# Side-chain changes in a minibinder against a SWIM-type domain-containing protein

The target is a SWIM-type domain-containing protein from Euteleostomi.

Target sequence: MASFLPAVAEQLLKDVQKTYSEKSQIPDDLLIALRFVFGSCTLQALDLVDQRSVTCVSSSSGRKVFQVLGGSGRLYTCYTSCHYCPCPAFSFSVLRRNESLVCKHILAAYLCQVMGLCQQEQVSDQHMTLILSGRAQPDP

Starting binder sequence: SGPDEDEAELERLIEELERNGPDDEVMIKALKVFIKLLRKKPPKELAKLRKKLEKVHEAYVAAYKAAAQ

Backbone model:
Amino acid sequence: MASFLPAVAEQLLKDVQKTYSEKSQIPDDLLIALRFVFGSCTLQALDLVDQRSVTCVSSSSGRKVFQVLGGSGRLYTCYTSCHYCPCPAFSFSVLRRNESLVCKHILAAYLCQVMGLCQQEQVSDQHMTLILSGRAQPDP
Amino acid sequence: SGPDEDEAELERLIEELERNGPDDEVMIKALKVFIKLLRKKPPKELAKLRKKLEKVHEAYVAAYKAAAQ
């Protein structure tokens, strides 16, 4: 069992998935709930999704990661599979201060996944290994 | 159910969380009732209930993070 979010947060993401699949919108009540559960980064995360800044990178071996383009132009490789983002906000607010469940980048990855709005990119297994080791920049 | 019934139910669930501490099922139920109320009433009319729910949610998240360490 790899539950990296509290049950209330996981249930809310499932509710977003269901509603978005039916209506192609997140209604205001769910937006308020998202902000309640995940905090102030919610709107920034949704902006990243809307701007197509989230790419699901897959390889033939079945590995997948989420690459999120931040506002500074910096690319962060996020791992929803183990709940990790290398950005300073994740390190500081999620890991060190224990004040937040997410940063905007990993929340954007979670939201993009449940909404079906990720850009999709296939890479070789060799390229994926470089990404996972931190030695490759993703193609543009 | 009507808005008065949903408000009473949310108050009951919040009191349960205050009395018995964090619980996944009760917290999920409370959030679902809160979402129901948001569909029926303007958010400003729910401000006092929202503040109470925030306090128990903060305790719930803190307990989750403590257990994950």
């Amino acid at each position: 069992m790899a539950s990296f979010l509290p049950a209330v947060a996981e249930q809310l993401l499932k509710d977003v998935q269901k509603t978005y699949s039916e209506k192609s919108q997140i209604p205001d009540d769910l937006l308020i709930a998202l902000r309640f559960v995940f905090g102030s980064c919610t709107l920034q995360a949704l902006d990243l999704v809307d701007q197509r800044s989230v790419t699901c990178v897959s390889s033939s071996s079945g590995r997948k990661v989420f690459q999120v383009l931040g506002g500074s132009g910096r690319l962060y490789t996020c791992y929803t599979s183990c709940h990790y983002c290398p950005c300073p906000a994740f390190s500081f607010s999620v890991l060190r201060r224990n004040e937040s469940l997410v940063c905007k980048h990993i929340l954007a990855a979670y939201l993009c996944q449940v909404m079906g709005l990720c850009q999709q990119e296939q890479v070789s297994d060799q390229h994926m290994t470089l990404i996972l080791s931190g030695r490759a920049q993703p193609d543009p | 159910s009507g808005p008065d019934e949903d408000e009473a139910e949310l108050e009951r669930l919040i009191e349960e969380l205050e009395r018995n501490g964090p619980d996944d099922e009760v917290m999920i139920k409370a959030l679902k009732v809160f979402i129901k109320l948001l569909r029926k009433k303007p958010p400003k009319e729910l401000a006092k209930l929202r503040k109470k729910l925030e306090k128990v949610h903060e305790a719930y998240v803190a307990a989750y993070k403590a257990a994950a360490q």

All structures and shifts in binding described here are computed predictions, not measurements.

## Round 1: Glu54Tyr

With Glu54Tyr, predicted binding improves greatly. Both side chains lie against target Phe36 from the binder's third helix, but an aromatic ring probably suits that greasy neighbour better than a carboxylate does. The change is carried forward.

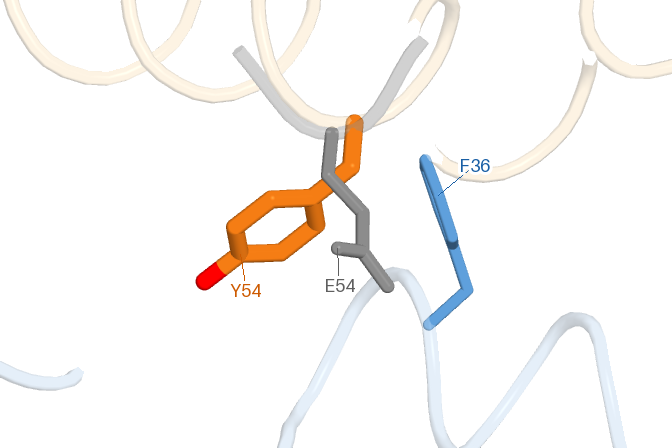
Glu54Tyr beside target Phe36, with the old side chain gray, the new one orange and the target blue. Dashes in these pictures mark polar contacts in a single prediction; only those that persist from model to model count as bonds in the text.

## Round 2: Ile28Leu

In the Ile28Leu variant, the modelled interaction is much weakened. From the second helix, isoleucine covers target Ala7, Val8 and Gln11, whereas leucine loses Ala7. The two are similarly hydrophobic, so shape seems to matter, and a new contact between binder Tyr64 and target Phe4 does not compensate. Ile28 stays.

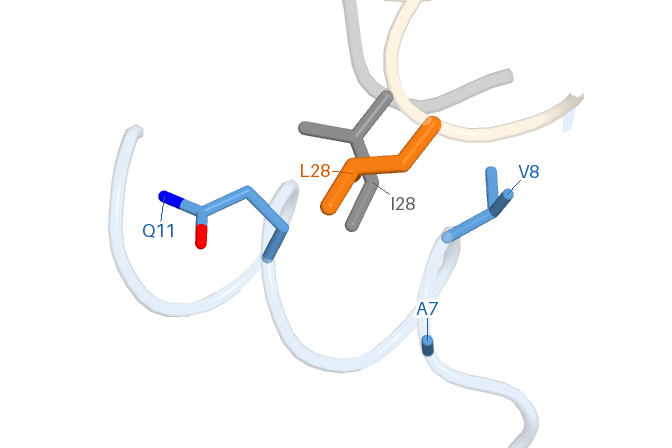
Ile28Leu with target Ala7, Val8 and Gln11.

## Round 3: Lys32Arg, Leu38Gly, Val61Ala

Together, Lys32Arg, Leu38Gly and Val61Ala are predicted to make the binder far less sticky. The original residues meet target Gln11, the Asp29 and Ile32 pair, and Leu101, respectively; the variant cannot be placed reliably. Glycine may cost both packing and helix stability, but its share is unknown. None is kept.

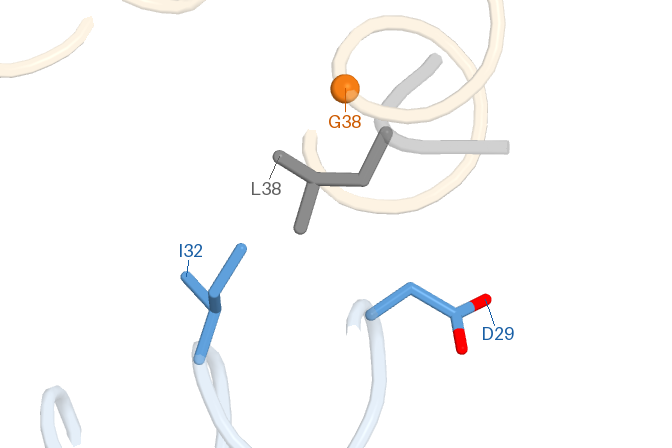
Leu38Gly with target Asp29 and Ile32.

## Round 4: Ile28Lys, Tyr60Val, Tyr64Leu

With Ile28Lys, Tyr60Val and Tyr64Leu in place, the binder is expected to fall far short of the best design so far. The tyrosines hydrogen-bond to the target backbone, Tyr60 at Ala7 and Val8, and Tyr64 from Ser3 to Leu5. Their replacements cannot, and lysine brings charge toward target Val8. Any of these could explain why no convincing complex emerges, and the set is dropped.

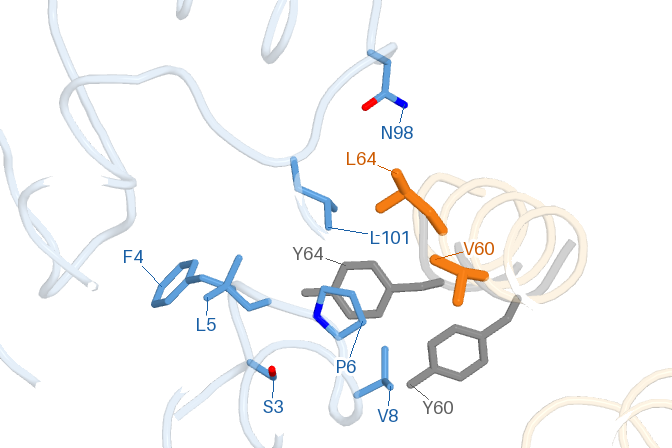
Tyr64Leu and Tyr60Val laid onto the earlier design's pose, with target Ser3 to Pro6, Val8, Asn98 and Leu101.

## Round 5: Leu53Phe, Tyr54His, Tyr64Asp

Carrying Leu53Phe, Tyr54His and Tyr64Asp, the binder forms a weaker predicted interaction than the best design so far. Positions 53 and 54 still rest on target Phe36. Asp64 keeps target Pro6 but gives up the Leu5 packing and the backbone hydrogen bonds. Binder Leu31 and Phe34 pick up target Leu12 and Phe36, respectively. The loss cannot be pinned on one change, and all are discarded.

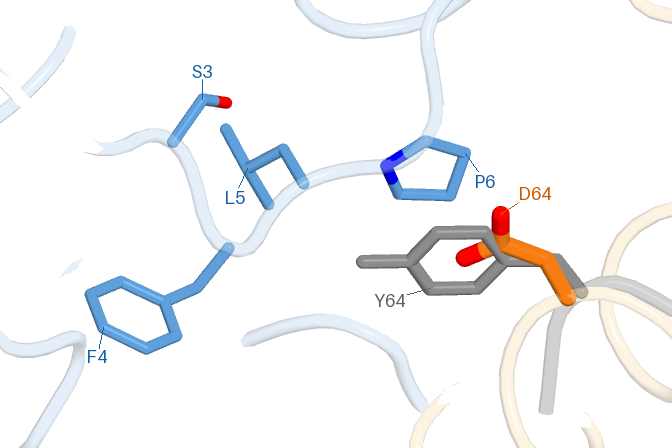
Tyr64Asp with target Ser3, Phe4, Leu5 and Pro6.

## Round 6: Tyr60Gln

The takeaway for Tyr60Gln is that computed binding deteriorates sharply. Tyrosine lies against target Pro6 and Val8 while hydrogen-bonding to the backbone of Ala7 and Val8; with glutamine, the binding mode is uncertain. Glutamine can also make hydrogen bonds, so the ring's reach and packing probably count. Tyr60 stays.

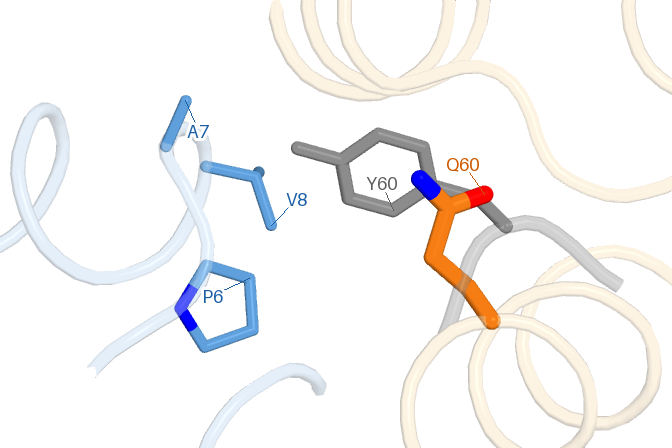
Tyr60Gln with target Pro6, Ala7 and Val8.

## Round 7: Arg50Leu

With Arg50Leu, predicted binding weakens greatly. This third-helix arginine only grazes target Phe36, and leucine makes no lasting contact, while binder Leu31 gains target Val37 and binder Tyr64 gains target Phe4. The contacts do not explain so large a loss. Arg50 is retained.

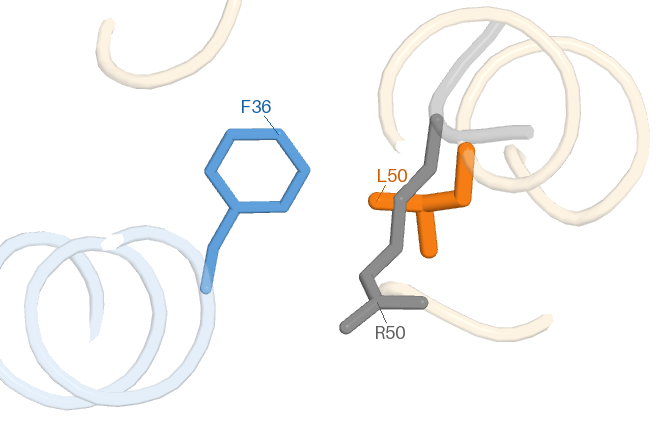
Arg50Leu with target Phe36.

## Round 8: Asp24Glu, Met27Leu, Leu31Phe

In the variant with Asp24Glu, Met27Leu and Leu31Phe, the modelled interaction is severely weakened. Along the second helix, Asp24 sits against target Ala7, and Met27 and Leu31 against target Val8. The variant has no trustworthy placement, perhaps because this snug patch resists reshaping, though no single change is isolated. All are left behind.

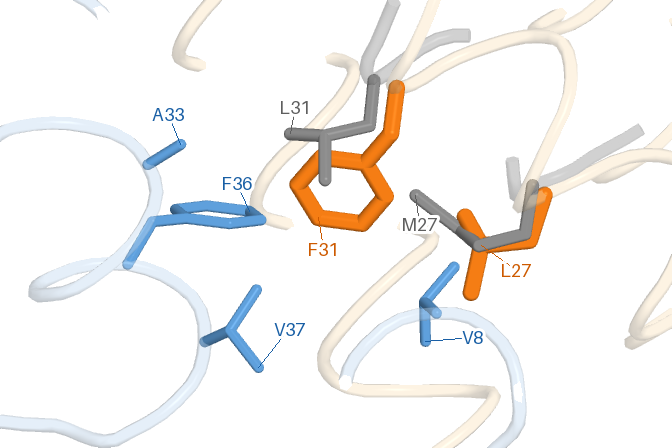
Leu31Phe and Met27Leu with target Val8, Ala33, Phe36 and Val37.

## Round 9: Arg50Glu, Glu58Arg, Tyr64Glu

Arg50Glu, Glu58Arg and Tyr64Glu render the binder much less sticky in the prediction. Beforehand, Arg50 brushes target Phe36, Glu58 has no regular target partner, and Tyr64 holds the target loop from Ser3 to Pro6. Afterwards, the complex is too uncertain to read. Redistributing charge along the third helix may contribute, and the set is rejected.

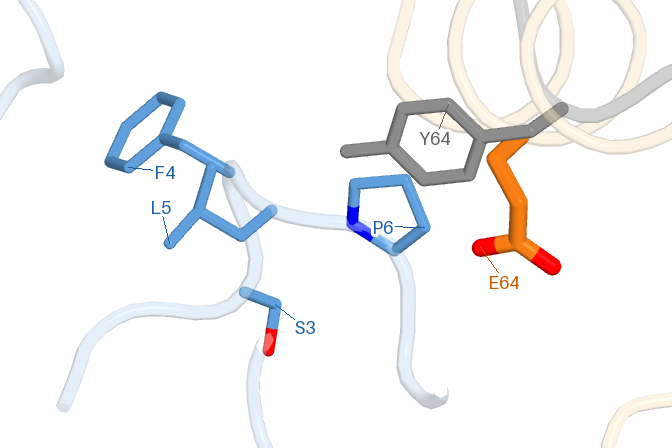
Tyr64Glu with target Ser3, Phe4, Leu5 and Pro6.

## Round 10: Asp24Leu

With Asp24Leu in place, the binder trails the best design so far by a wide margin in predicted binding. Aspartate merely packs against target Ala7, which hardly explains why the leucine variant finds no dependable orientation. Aspartate often stabilizes the start of a helix and might do so here. It stays.

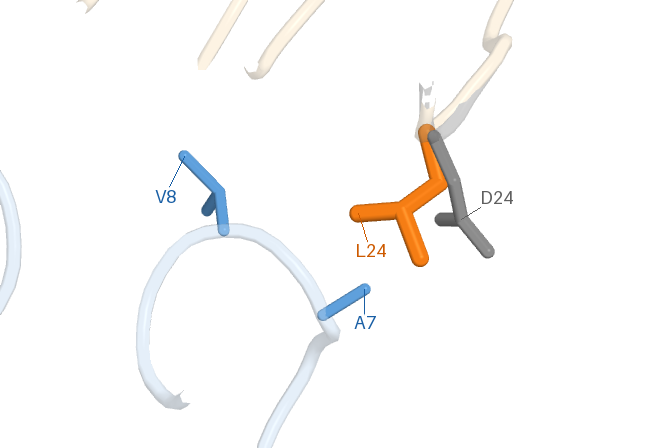
Asp24Leu laid onto the earlier design's pose, with target Ala7 and Val8.

## Round 11: Asp24Tyr, Ile28Leu, Tyr64Leu

Carrying Asp24Tyr, Ile28Leu and Tyr64Leu, the binder is expected to bind far more weakly than the best design so far. All three original residues engage the target between Ser3 and Gln11, and the new contacts cannot be assigned with confidence. Ile28Leu is costly alone and could account for much of this. Nothing is carried forward.

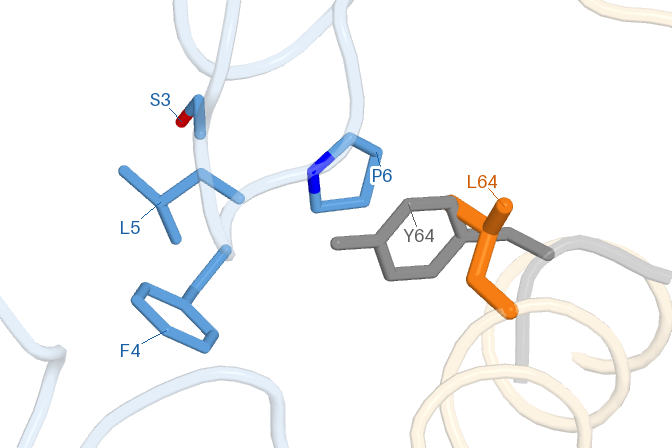
Tyr64Leu with target Ser3, Phe4, Leu5 and Pro6.

## Round 12: Lys32Gln

For Lys32Gln, the upshot is that predicted binding improves. Lysine leans on target Gln11 from the second helix, whereas glutamine only skims Gln11 and Asp15. These lighter contacts do not account for the gain. Gln32 joins Tyr54 in the best design so far.

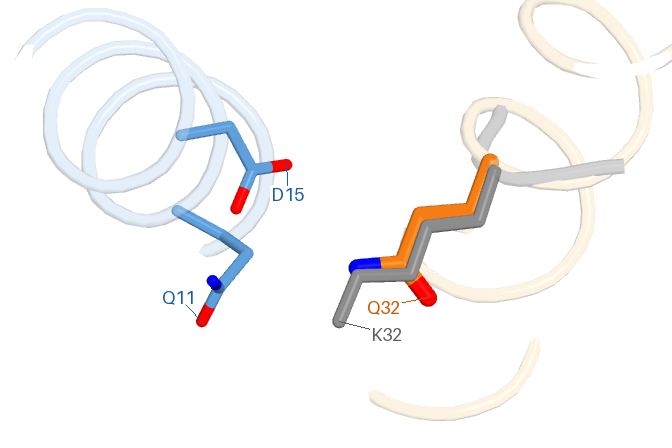
Lys32Gln with target Gln11 and Asp15.

## Round 13: Asp4Glu, His57Tyr, Lys65Arg

With Asp4Glu, His57Tyr and Lys65Arg, computed binding improves. Where His57 meets only target Phe36, tyrosine also reaches Val8 and Val37 and hydrogen-bonds to the Val37 backbone. Arg65 keeps lysine's packing and backbone hydrogen bond at target Asn98 and adds a bond to the Ser100 backbone. Binder position 4, in the first helix, makes no persistent contact either way. The gain plausibly comes from positions 57 and 65, but neither is tested alone. All three changes are kept.

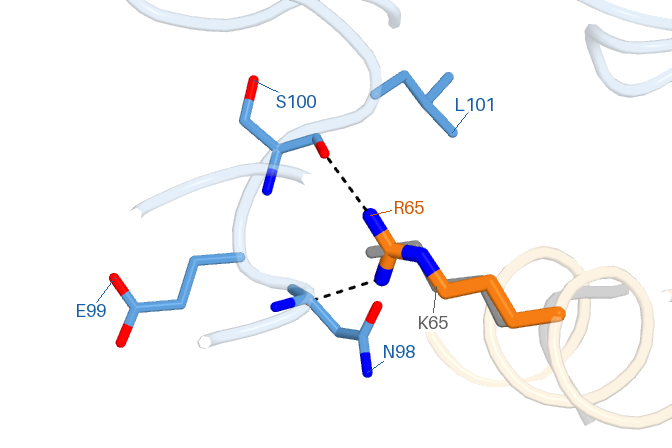
Lys65Arg with target Asn98, Glu99, Ser100 and Leu101.

## Round 14: Gln32His, Leu38Arg, Arg50Glu

In the variant with Gln32His, Leu38Arg and Arg50Glu, the predicted interaction is weakened. His32 gains a hydrogen bond to target Asp15, but Arg38 keeps only target Ile32, losing Asp29. Glu50 scarcely reaches target Phe36, against which Arg50 now packs, and binder Ile35 loses target Leu30. The thinner packing may outweigh the new bond, and the set is dropped.

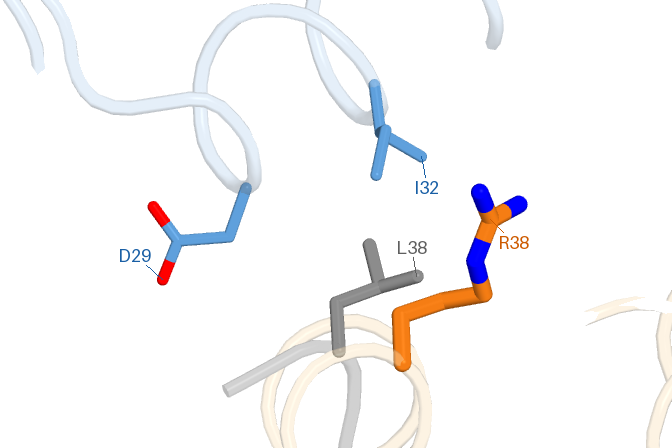
Leu38Arg with target Asp29 and Ile32.

## Round 15: Arg39Met

Arg39Met is predicted to leave the binder far less sticky. At the end of the second helix, arginine lies against target Asp29 and forms a salt bridge with it. Neutral methionine cannot supply that pairing, which is probably why the variant lacks a well-defined binding mode. Arg39 stays.

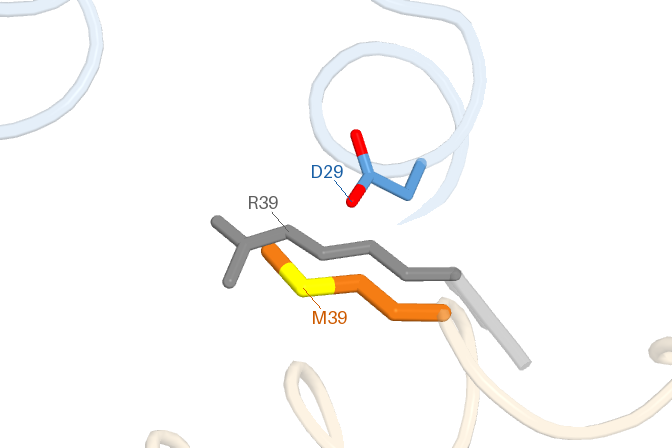
Arg39Met with target Asp29.

## Round 16: Ile28Ser, Ile35Met, Tyr60Trp

With Ile28Ser, Ile35Met and Tyr60Trp in place, the modelled binder greatly underperforms the best design so far. Serine offers less surface to target Ala7, Val8 and Gln11; methionine replaces a branched residue against target Asp29, Leu30 and Ala33; and tryptophan lacks tyrosine's hydroxyl. Without a credible structure for the complex, each remains a possible cause. None is kept.

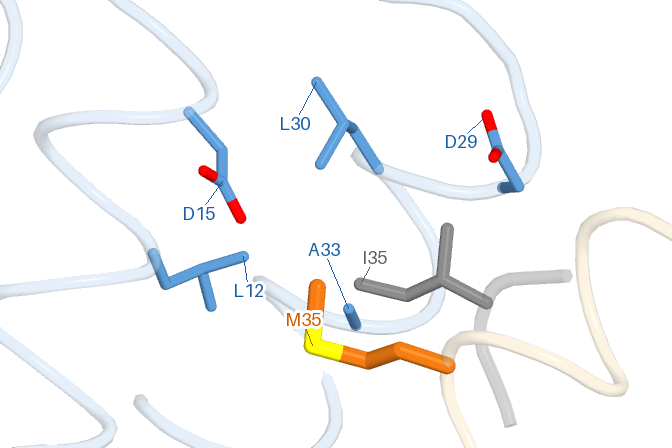
Ile35Met with target Leu12, Asp15, Asp29, Leu30 and Ala33.

## Round 17: Glu45Asp, Arg50His, Tyr64Asp

Carrying Glu45Asp, Arg50His and Tyr64Asp, the binder forms a predicted interaction that roughly matches that of the best design so far. Position 45 has no stable target contact before or after, and His50 preserves the packing on target Phe36. Asp64 again keeps only target Pro6, so tyrosine's hydrogen bonds to the target backbone may be dispensable here, or their loss offset by the other changes. The variant is not adopted.

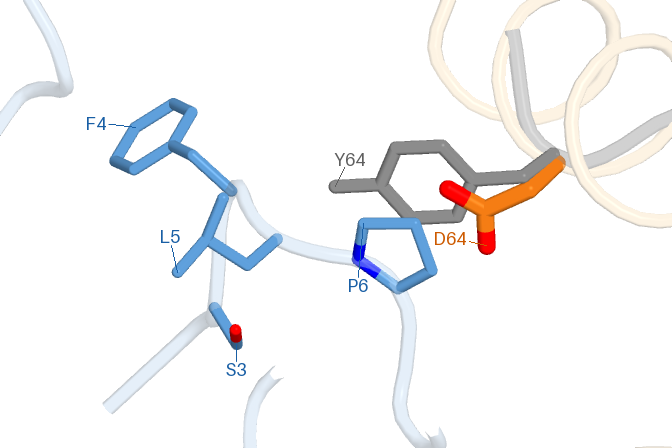
Tyr64Asp with target Ser3, Phe4, Leu5 and Pro6.

## The final design

The overall best is the design from round 13, which carries Asp4Glu, Lys32Gln, Glu54Tyr, His57Tyr and Lys65Arg. Its interface is modelled with confidence, and it is predicted to bind far better than the start.

Final binder sequence: SGPEEDEAELERLIEELERNGPDDEVMIKALQVFIKLLRKKPPKELAKLRKKLYKVYEAYVAAYRAAAQ

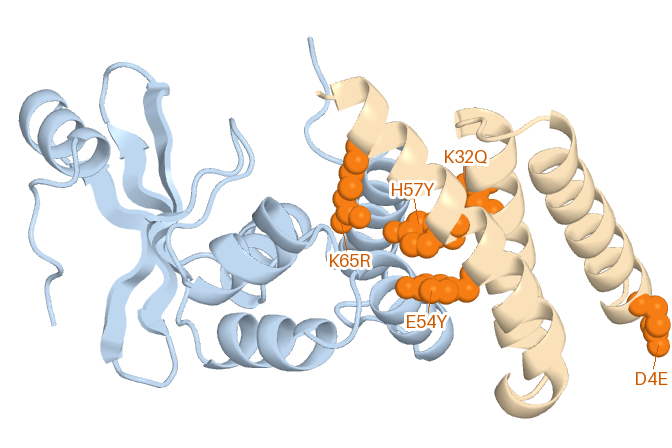
The whole final complex, with the target pale blue, the binder pale orange and the side chains that differ from the start as orange spheres.

## What this target wants from a binder

The predictions favor hydrophobic and aromatic cover over target Val8, Phe36 and Val37, supplied by binder Met27, Ile28, Leu31, Leu53, Tyr54 and Tyr57, with tyrosine at 54 giving the clearest single gain. They also favor Tyr60, which combines packing with hydrogen bonds to the target backbone, and Arg39 opposite target Asp29, supported by nonpolar Ile35 and Leu38. At the edges, glutamine is preferred to lysine at 32, while Tyr64 and Arg65 reach the backbone of target loops, although their individual value is unresolved.

The predictions argue against leucine at binder positions 24, 28 or 50, glutamine at 60 and methionine at 39. Extra hydrophobicity alone is therefore a poor guide, and even residues with modest contacts, such as binder Asp24 and Arg50, can be costly to replace.